User: The target is Coenzyme PQQ synthesis D from Thermodesulfobacteriota.

Target sequence: MSWFSKRPPQPTIPRSEALNMVPVRNSGVQATSTPDGLVRLAYPLAIKPWFGRLAEKVNLWDQRPMIKRLELDEMGSFVWDRIDGQRSVRRIAGEFAAHYGLQPREAELSVTAFIKTIGQRGLIGLR

Starting binder: QNLIKWFKKNPALNEAFDVEEEMRERLEELEEELERKGKSDPEVRAAYKRFLRLLAFPPRYSGLDEDEEEEQ

Predicted structure:
């Protein structure tokens, strides 16, 4: 009756090591700027397997990728511009804090959350 | 060592970047500070609003999934 008990069956990555990782943009993401200087991202989404096979069978549709578009706000754009394959998450958070006058802990939390968010969407990976 | 790790299907990476509880704790600290120093304290109010903005604005433009969006 301990199925609620916590177990660490898989390897973990300490937060300090994660912060030293370097984000890298997914090469399939197109980035442009708005007139206001914000970053817009466009990236293809995979066609669902069953939908693509159906469309091919009826010969009515080519396999056009669905394009997802996102517009980053000012702070997100600042971080995205620093995702250059050379800066660690920690360095980006430090620059974020310095630019916006934020406490280091708050900046680190915010940038870490943002990295997770865009990473879960497949927009970046980490080295 | 130089392999790119992706968040999709990588639980260790997702957990390492999971800061939701820490962000909640910081928000609670700021709320307690507002109660102690008064809600009109401009420095504490600014810190609270600044952090709320960081929590409320994930950089995101879309609410659409892949089935709802079709381009030429």

Expert: All structures and outcomes here are computed predictions, with no experimental check.

User: What does S62→K do in the binder?

Expert: It is predicted to bind more tightly than the starting design. Serine in this strand has no lasting target contact, while the longer lysine lies against the target's E71, where a positive side chain plausibly suits an acidic neighbor. This becomes the template, the design that further mutations build on.

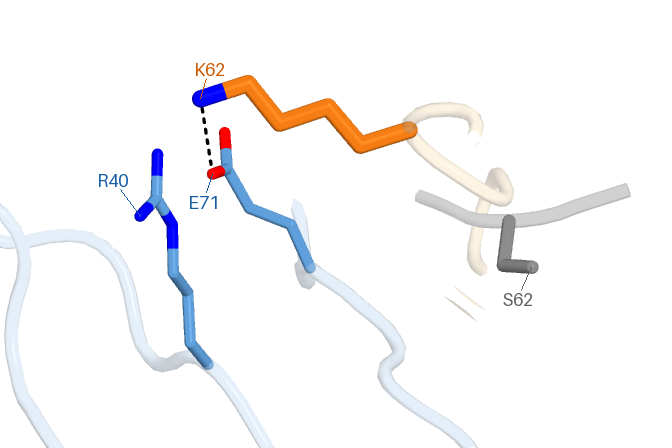
S62→K near the target's R40 and E71, with the old side chain gray, the new one orange and target residues blue. Each close-up shows one of several predicted models, with close polar atoms joined by dashes; a bond that most other predictions lack is treated as absent in the text.

User: What about P58→V?

Expert: It probably ranks lower, so the template stays. Valine reaches the target's A113, whereas proline has no steady partner. Losing proline's restraint on the loop may cost more than that contact returns.

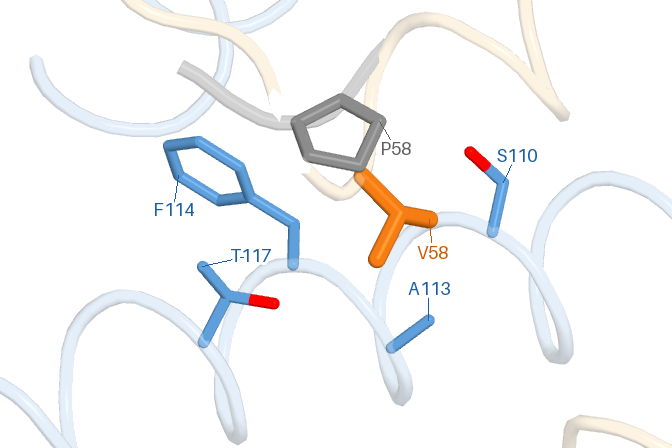
P58→V with the target's S110, A113, F114 and T117.

User: And N2→H/E68→D/E69→D?

Expert: This design scores above the template and replaces it, keeping K62. None of the old loop residues holds a steady contact. Now H2 rests against the target's R127 and D68 forms a salt bridge with the target's K68, while D69 stays unengaged. Either new contact could help, but the mutations arrive together, so none gets individual credit.

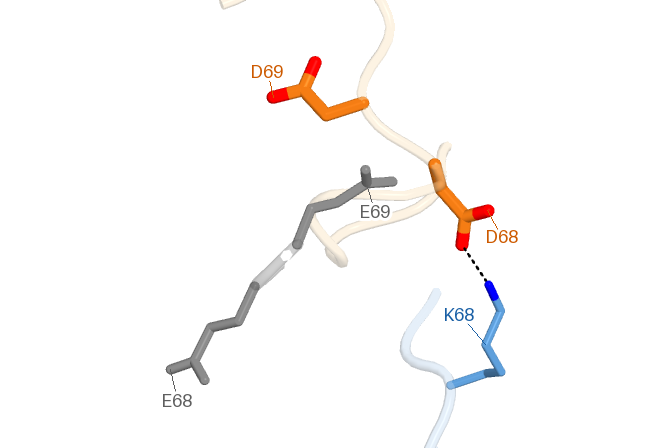
E68→D/E69→D with the target's K68.

User: How does W6→Q fare?

Expert: It is predicted to bind much more weakly. Tryptophan covers the target's N26, I124 and G125, while glutamine keeps only a hydrogen bond to N26. A polar contact seems a poor substitute for a broad ring over this strand surface. The binder's K62 also loses the target's E71.

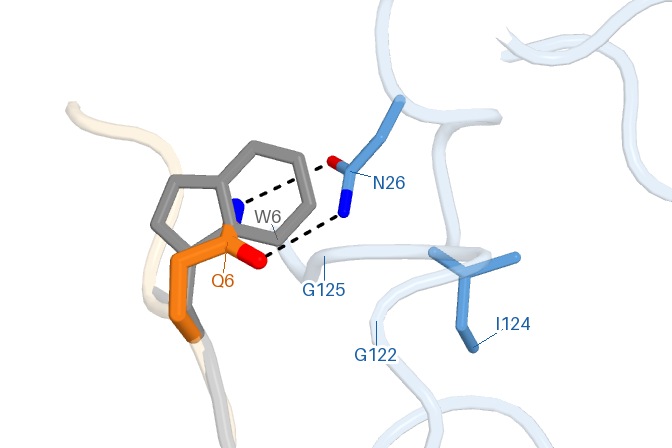
W6→Q with the target's N26, G122, I124 and G125.

User: What happens with L13→M/P59→E/L64→M?

Expert: The design ranks far lower, with no reliable placement on the target. In the template, L13 touches the target's M21 and L126, P59 nestles against its M75, F96 and F114, and L64 lies along its R69–E71 strand. Putting a charge beside the greasy patch at P59 is a plausible problem, but the methionines could also contribute.

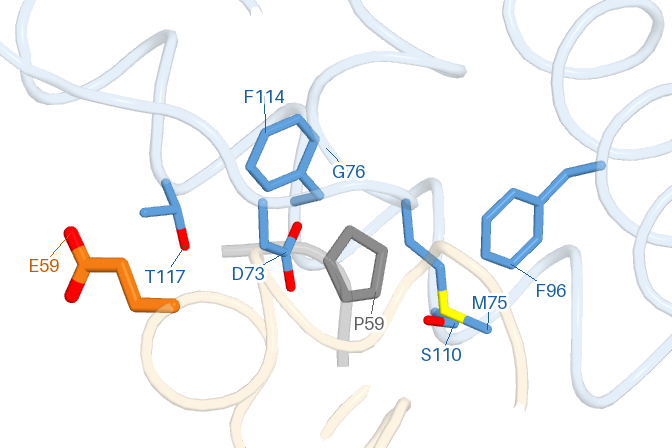
P59→E, overlaid on the template's pose, with target residues including M75, F96 and F114.

User: And H2→N/E25→M/L30→F?

Expert: That scores far below the template. Position 2 now only grazes the target's R127, and position 25 gives up a faint contact with its R105. F30 sits more fully against the target's E106 than leucine does, but the binder's P59 leaves the target's M75 and F96. These shifts do not single out a cause.

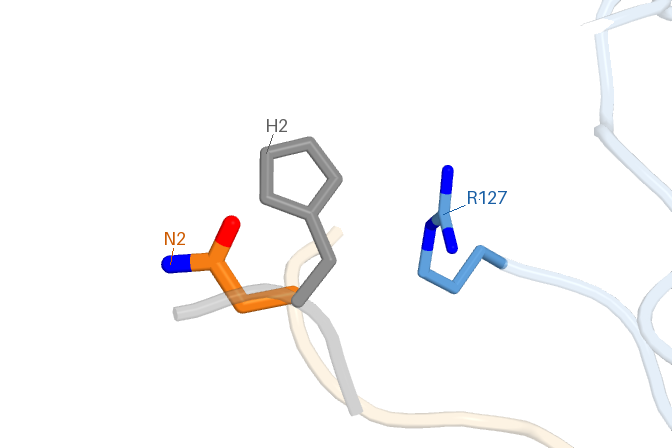
H2→N with the target's R127.

User: What does R50→K do?

Expert: It is predicted to destabilize the complex greatly. Like arginine, lysine in the third helix touches the target's L102, and it adds a hydrogen bond to the target's G101 backbone. Elsewhere, the binder's N14 and Y61 lose contact with the target's K116 and T117, respectively. Keeping the positive charge appears insufficient, though the local contacts do not say why.

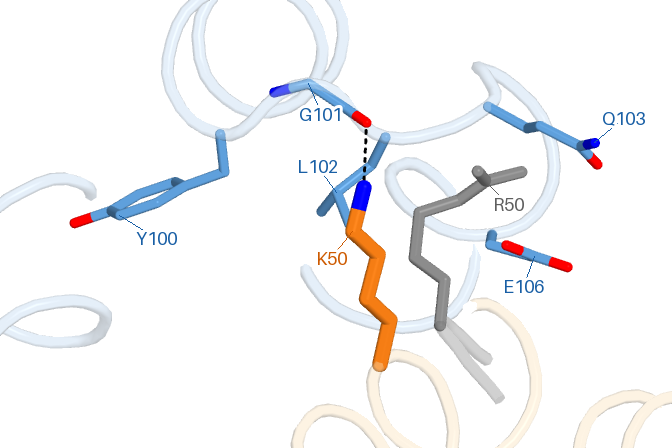
R50→K with the target's Y100, G101, L102, Q103 and E106.

User: How about I4→V?

Expert: The design ranks far lower. Valine keeps isoleucine's contact with the target's G125 and adds R127. Farther away, the binder's F57 takes up contacts around the target's M75, P59 loses M75 and F96, and the binder's R60 loses a backbone hydrogen bond with the target's D73. That rearrangement may matter, but its link to one missing carbon is unclear.

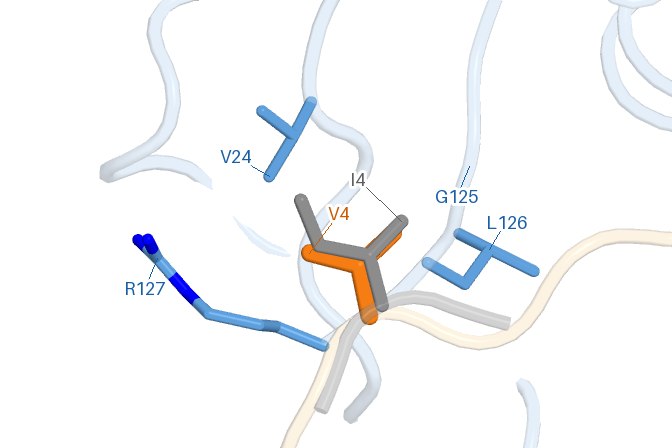
I4→V with the target's V24, G125, L126 and R127.

User: And D68→W?

Expert: It ranks about level with the template, which keeps D68. The salt bridge to the target's K68 disappears, and tryptophan finds no lasting partner. This suggests the bridge near the binder's tail contributes little.

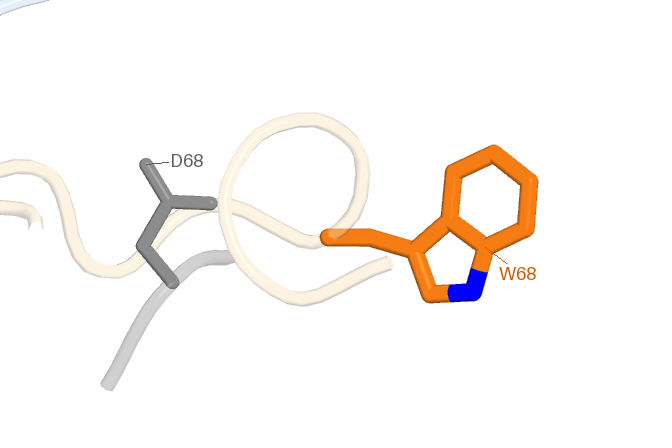
D68→W, with no target residue close enough to draw.

User: What about R50→H?

Expert: Predicted binding is much weaker. Histidine still touches the target's L102, and the binder's N14 again loses the target's K116. Since lysine also fares poorly, arginine's particular reach and flat charged tip may matter, although the contacts do not establish this.

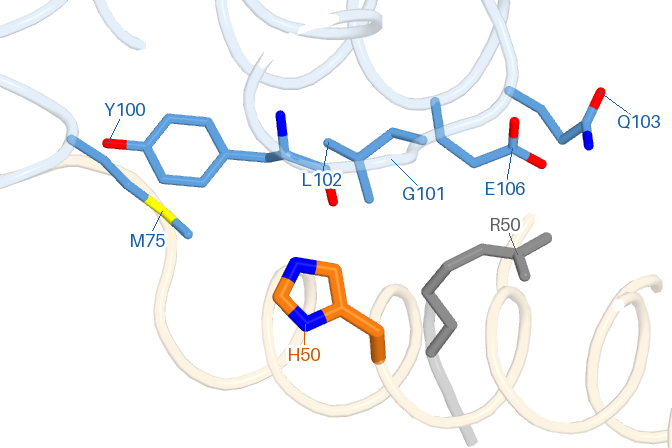
R50→H with target residues including L102 and E106.

User: How does F17→S/Y61→P/D65→E come out?

Expert: It scores far below the template, and its bound arrangement is too uncertain to read. The original F17 fills a largely hydrophobic site involving the target's A18, V89, I115 and L126, which serine is too small to fill. Y61 spans the target's L70, L72, T117, I118 and R121, while D65 pairs with its R69. Proline could also distort the binder's strand, so several causes are plausible.

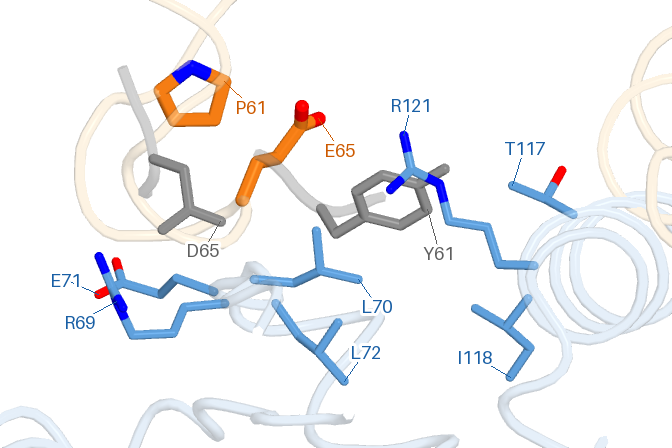
Y61→P/D65→E, overlaid on the template's pose, with target residues including R69, L70, L72 and R121.

User: And H2→N/P59→G/Y61→L?

Expert: The ranking is essentially unchanged, and the template stays. N2 loses the target's R127, and G59 loses its M75, F96 and F114. L61 still touches the target's T117 and R121, but lacks tyrosine's hydrogen bond and wider coverage. New contacts may compensate: the binder's F57 reaches the target's M75, and its M23 and L54 make fresh interactions with the target's S110. So H2, P59 and Y61 are replaceable, at least in this combination.

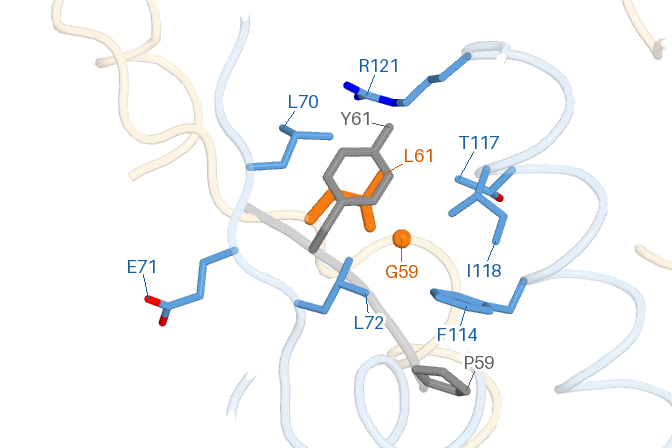
P59→G/Y61→L with target residues including F114, T117 and R121.

User: What comes of K5→R/A12→K/E29→P?

Expert: The design ranks far lower and has no dependable docked position. In the template, K5 touches the target's M21 and bonds backbone to backbone with its L126, A12 meets its I13, and E29 forms a salt bridge with its R105. Proline removes that charge and may break the second helix, while lysine could crowd the space alanine occupies. Their effects cannot be separated.

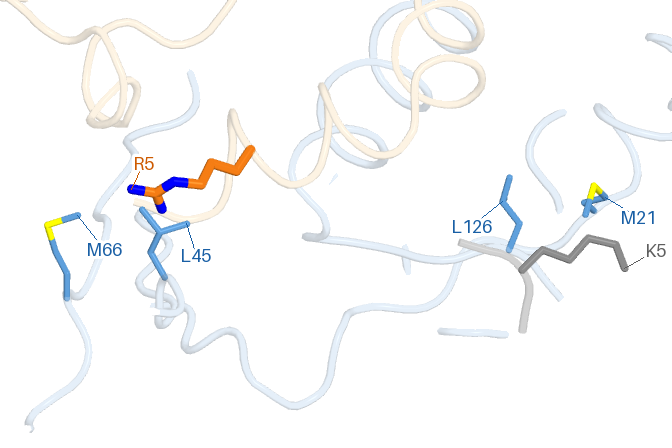
K5→R, overlaid on the template's pose, with the target's M21, L45, M66 and L126.

User: What about M23→L/R26→S/F51→K?

Expert: This is predicted to destabilize the complex substantially. Leucine only skims the target's L109, which methionine covers. Serine gives up arginine's salt bridge to the target's E106, though it also removes a like-charge encounter with the target's R105. K51 forms its own bridge to E106, where phenylalanine makes a packing contact, but the binder's L54 loses E106 and S110. Looser packing along this target helix may outweigh the new charge pair.

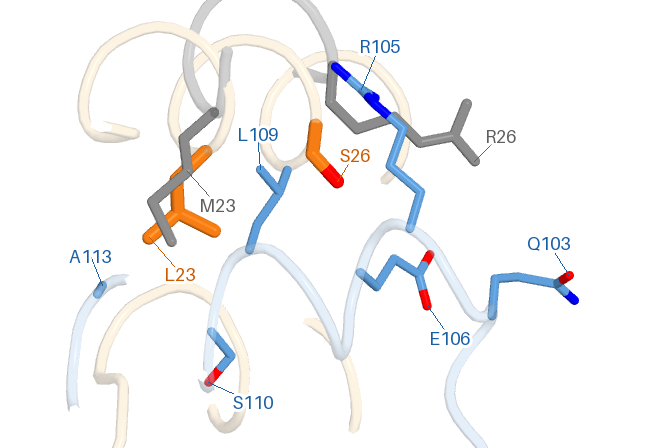
M23→L/R26→S with target residues including R105, E106 and L109.

User: And L54→Y?

Expert: It scores far below the template. Leucine fits among the target's M75, L102, E106 and S110, whereas tyrosine keeps only M75. The binder's P59 also loses the target's M75 and F96. The ring seems too bulky for this site and may displace the nearby loop.

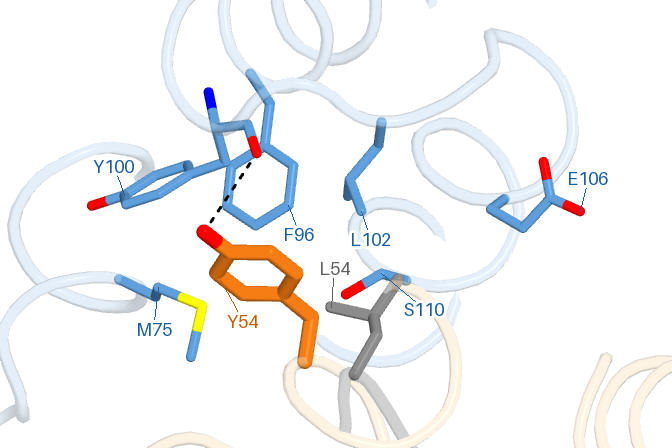
L54→Y with the target's M75, F96, Y100, L102, E106 and S110.

User: What does D65→M do?

Expert: It is predicted to bind far more weakly. Aspartate forms a salt bridge with the target's R69 and a hydrogen bond to its backbone. Uncharged methionine does neither and finds no other steady contact, so this loop probably loses an anchor.

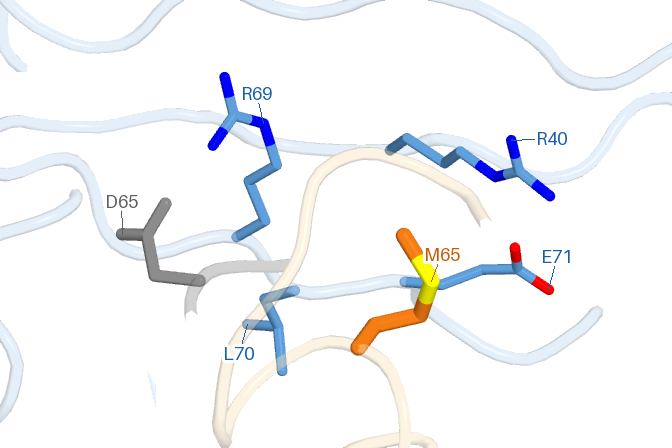
D65→M with the target's R40, R69, L70 and E71.

User: Which design is best overall, and what does this target want?

Expert: The best carries N2→H/S62→K/E68→D/E69→D. It ranks far above the start, with a confidently predicted interface.

Final binder: QHLIKWFKKNPALNEAFDVEEEMRERLEELEEELERKGKSDPEVRAAYKRFLRLLAFPPRYKGLDEDDDEEQ

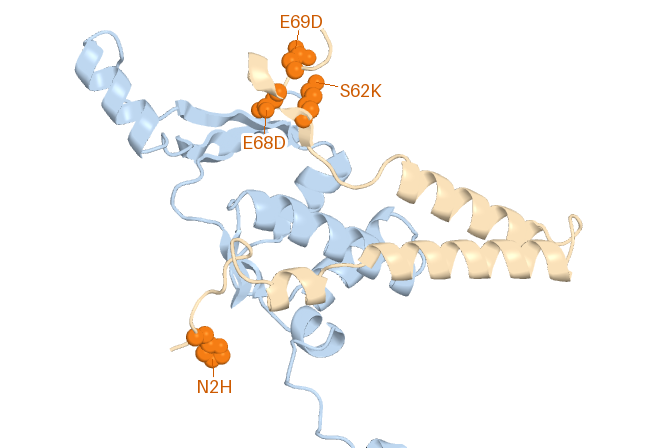
The final complex, with the target pale blue, the binder pale orange and the side chains that differ from the start as orange spheres.

The predictions favor a broad aromatic at binder position 6, over the target's I124 and G125, and a compact leucine at 54, between its M75 and L102. Along the target's R69–E71 strand, they favor complementary charges: lysine at binder position 62 and aspartate at 65. Binder I4 and R50 are also preferred over the substitutes tried, for less obvious reasons.

The binder's F7, L13 and F17 cover the hydrophobic surface around the target's L126, and its R26 and E29 pair with the target's E106 and R105. These look worth keeping, though none is tested alone. Binder position 68 is permissive, and positions 2, 59 and 61 tolerate at least one joint change.

The predictions disfavor a small polar residue at binder position 6, a bulky ring at 54 and a hydrophobic replacement at 65. Less certainly, they argue against a charge at 59, a small side chain at 17 and proline within the binder's second helix or its strand.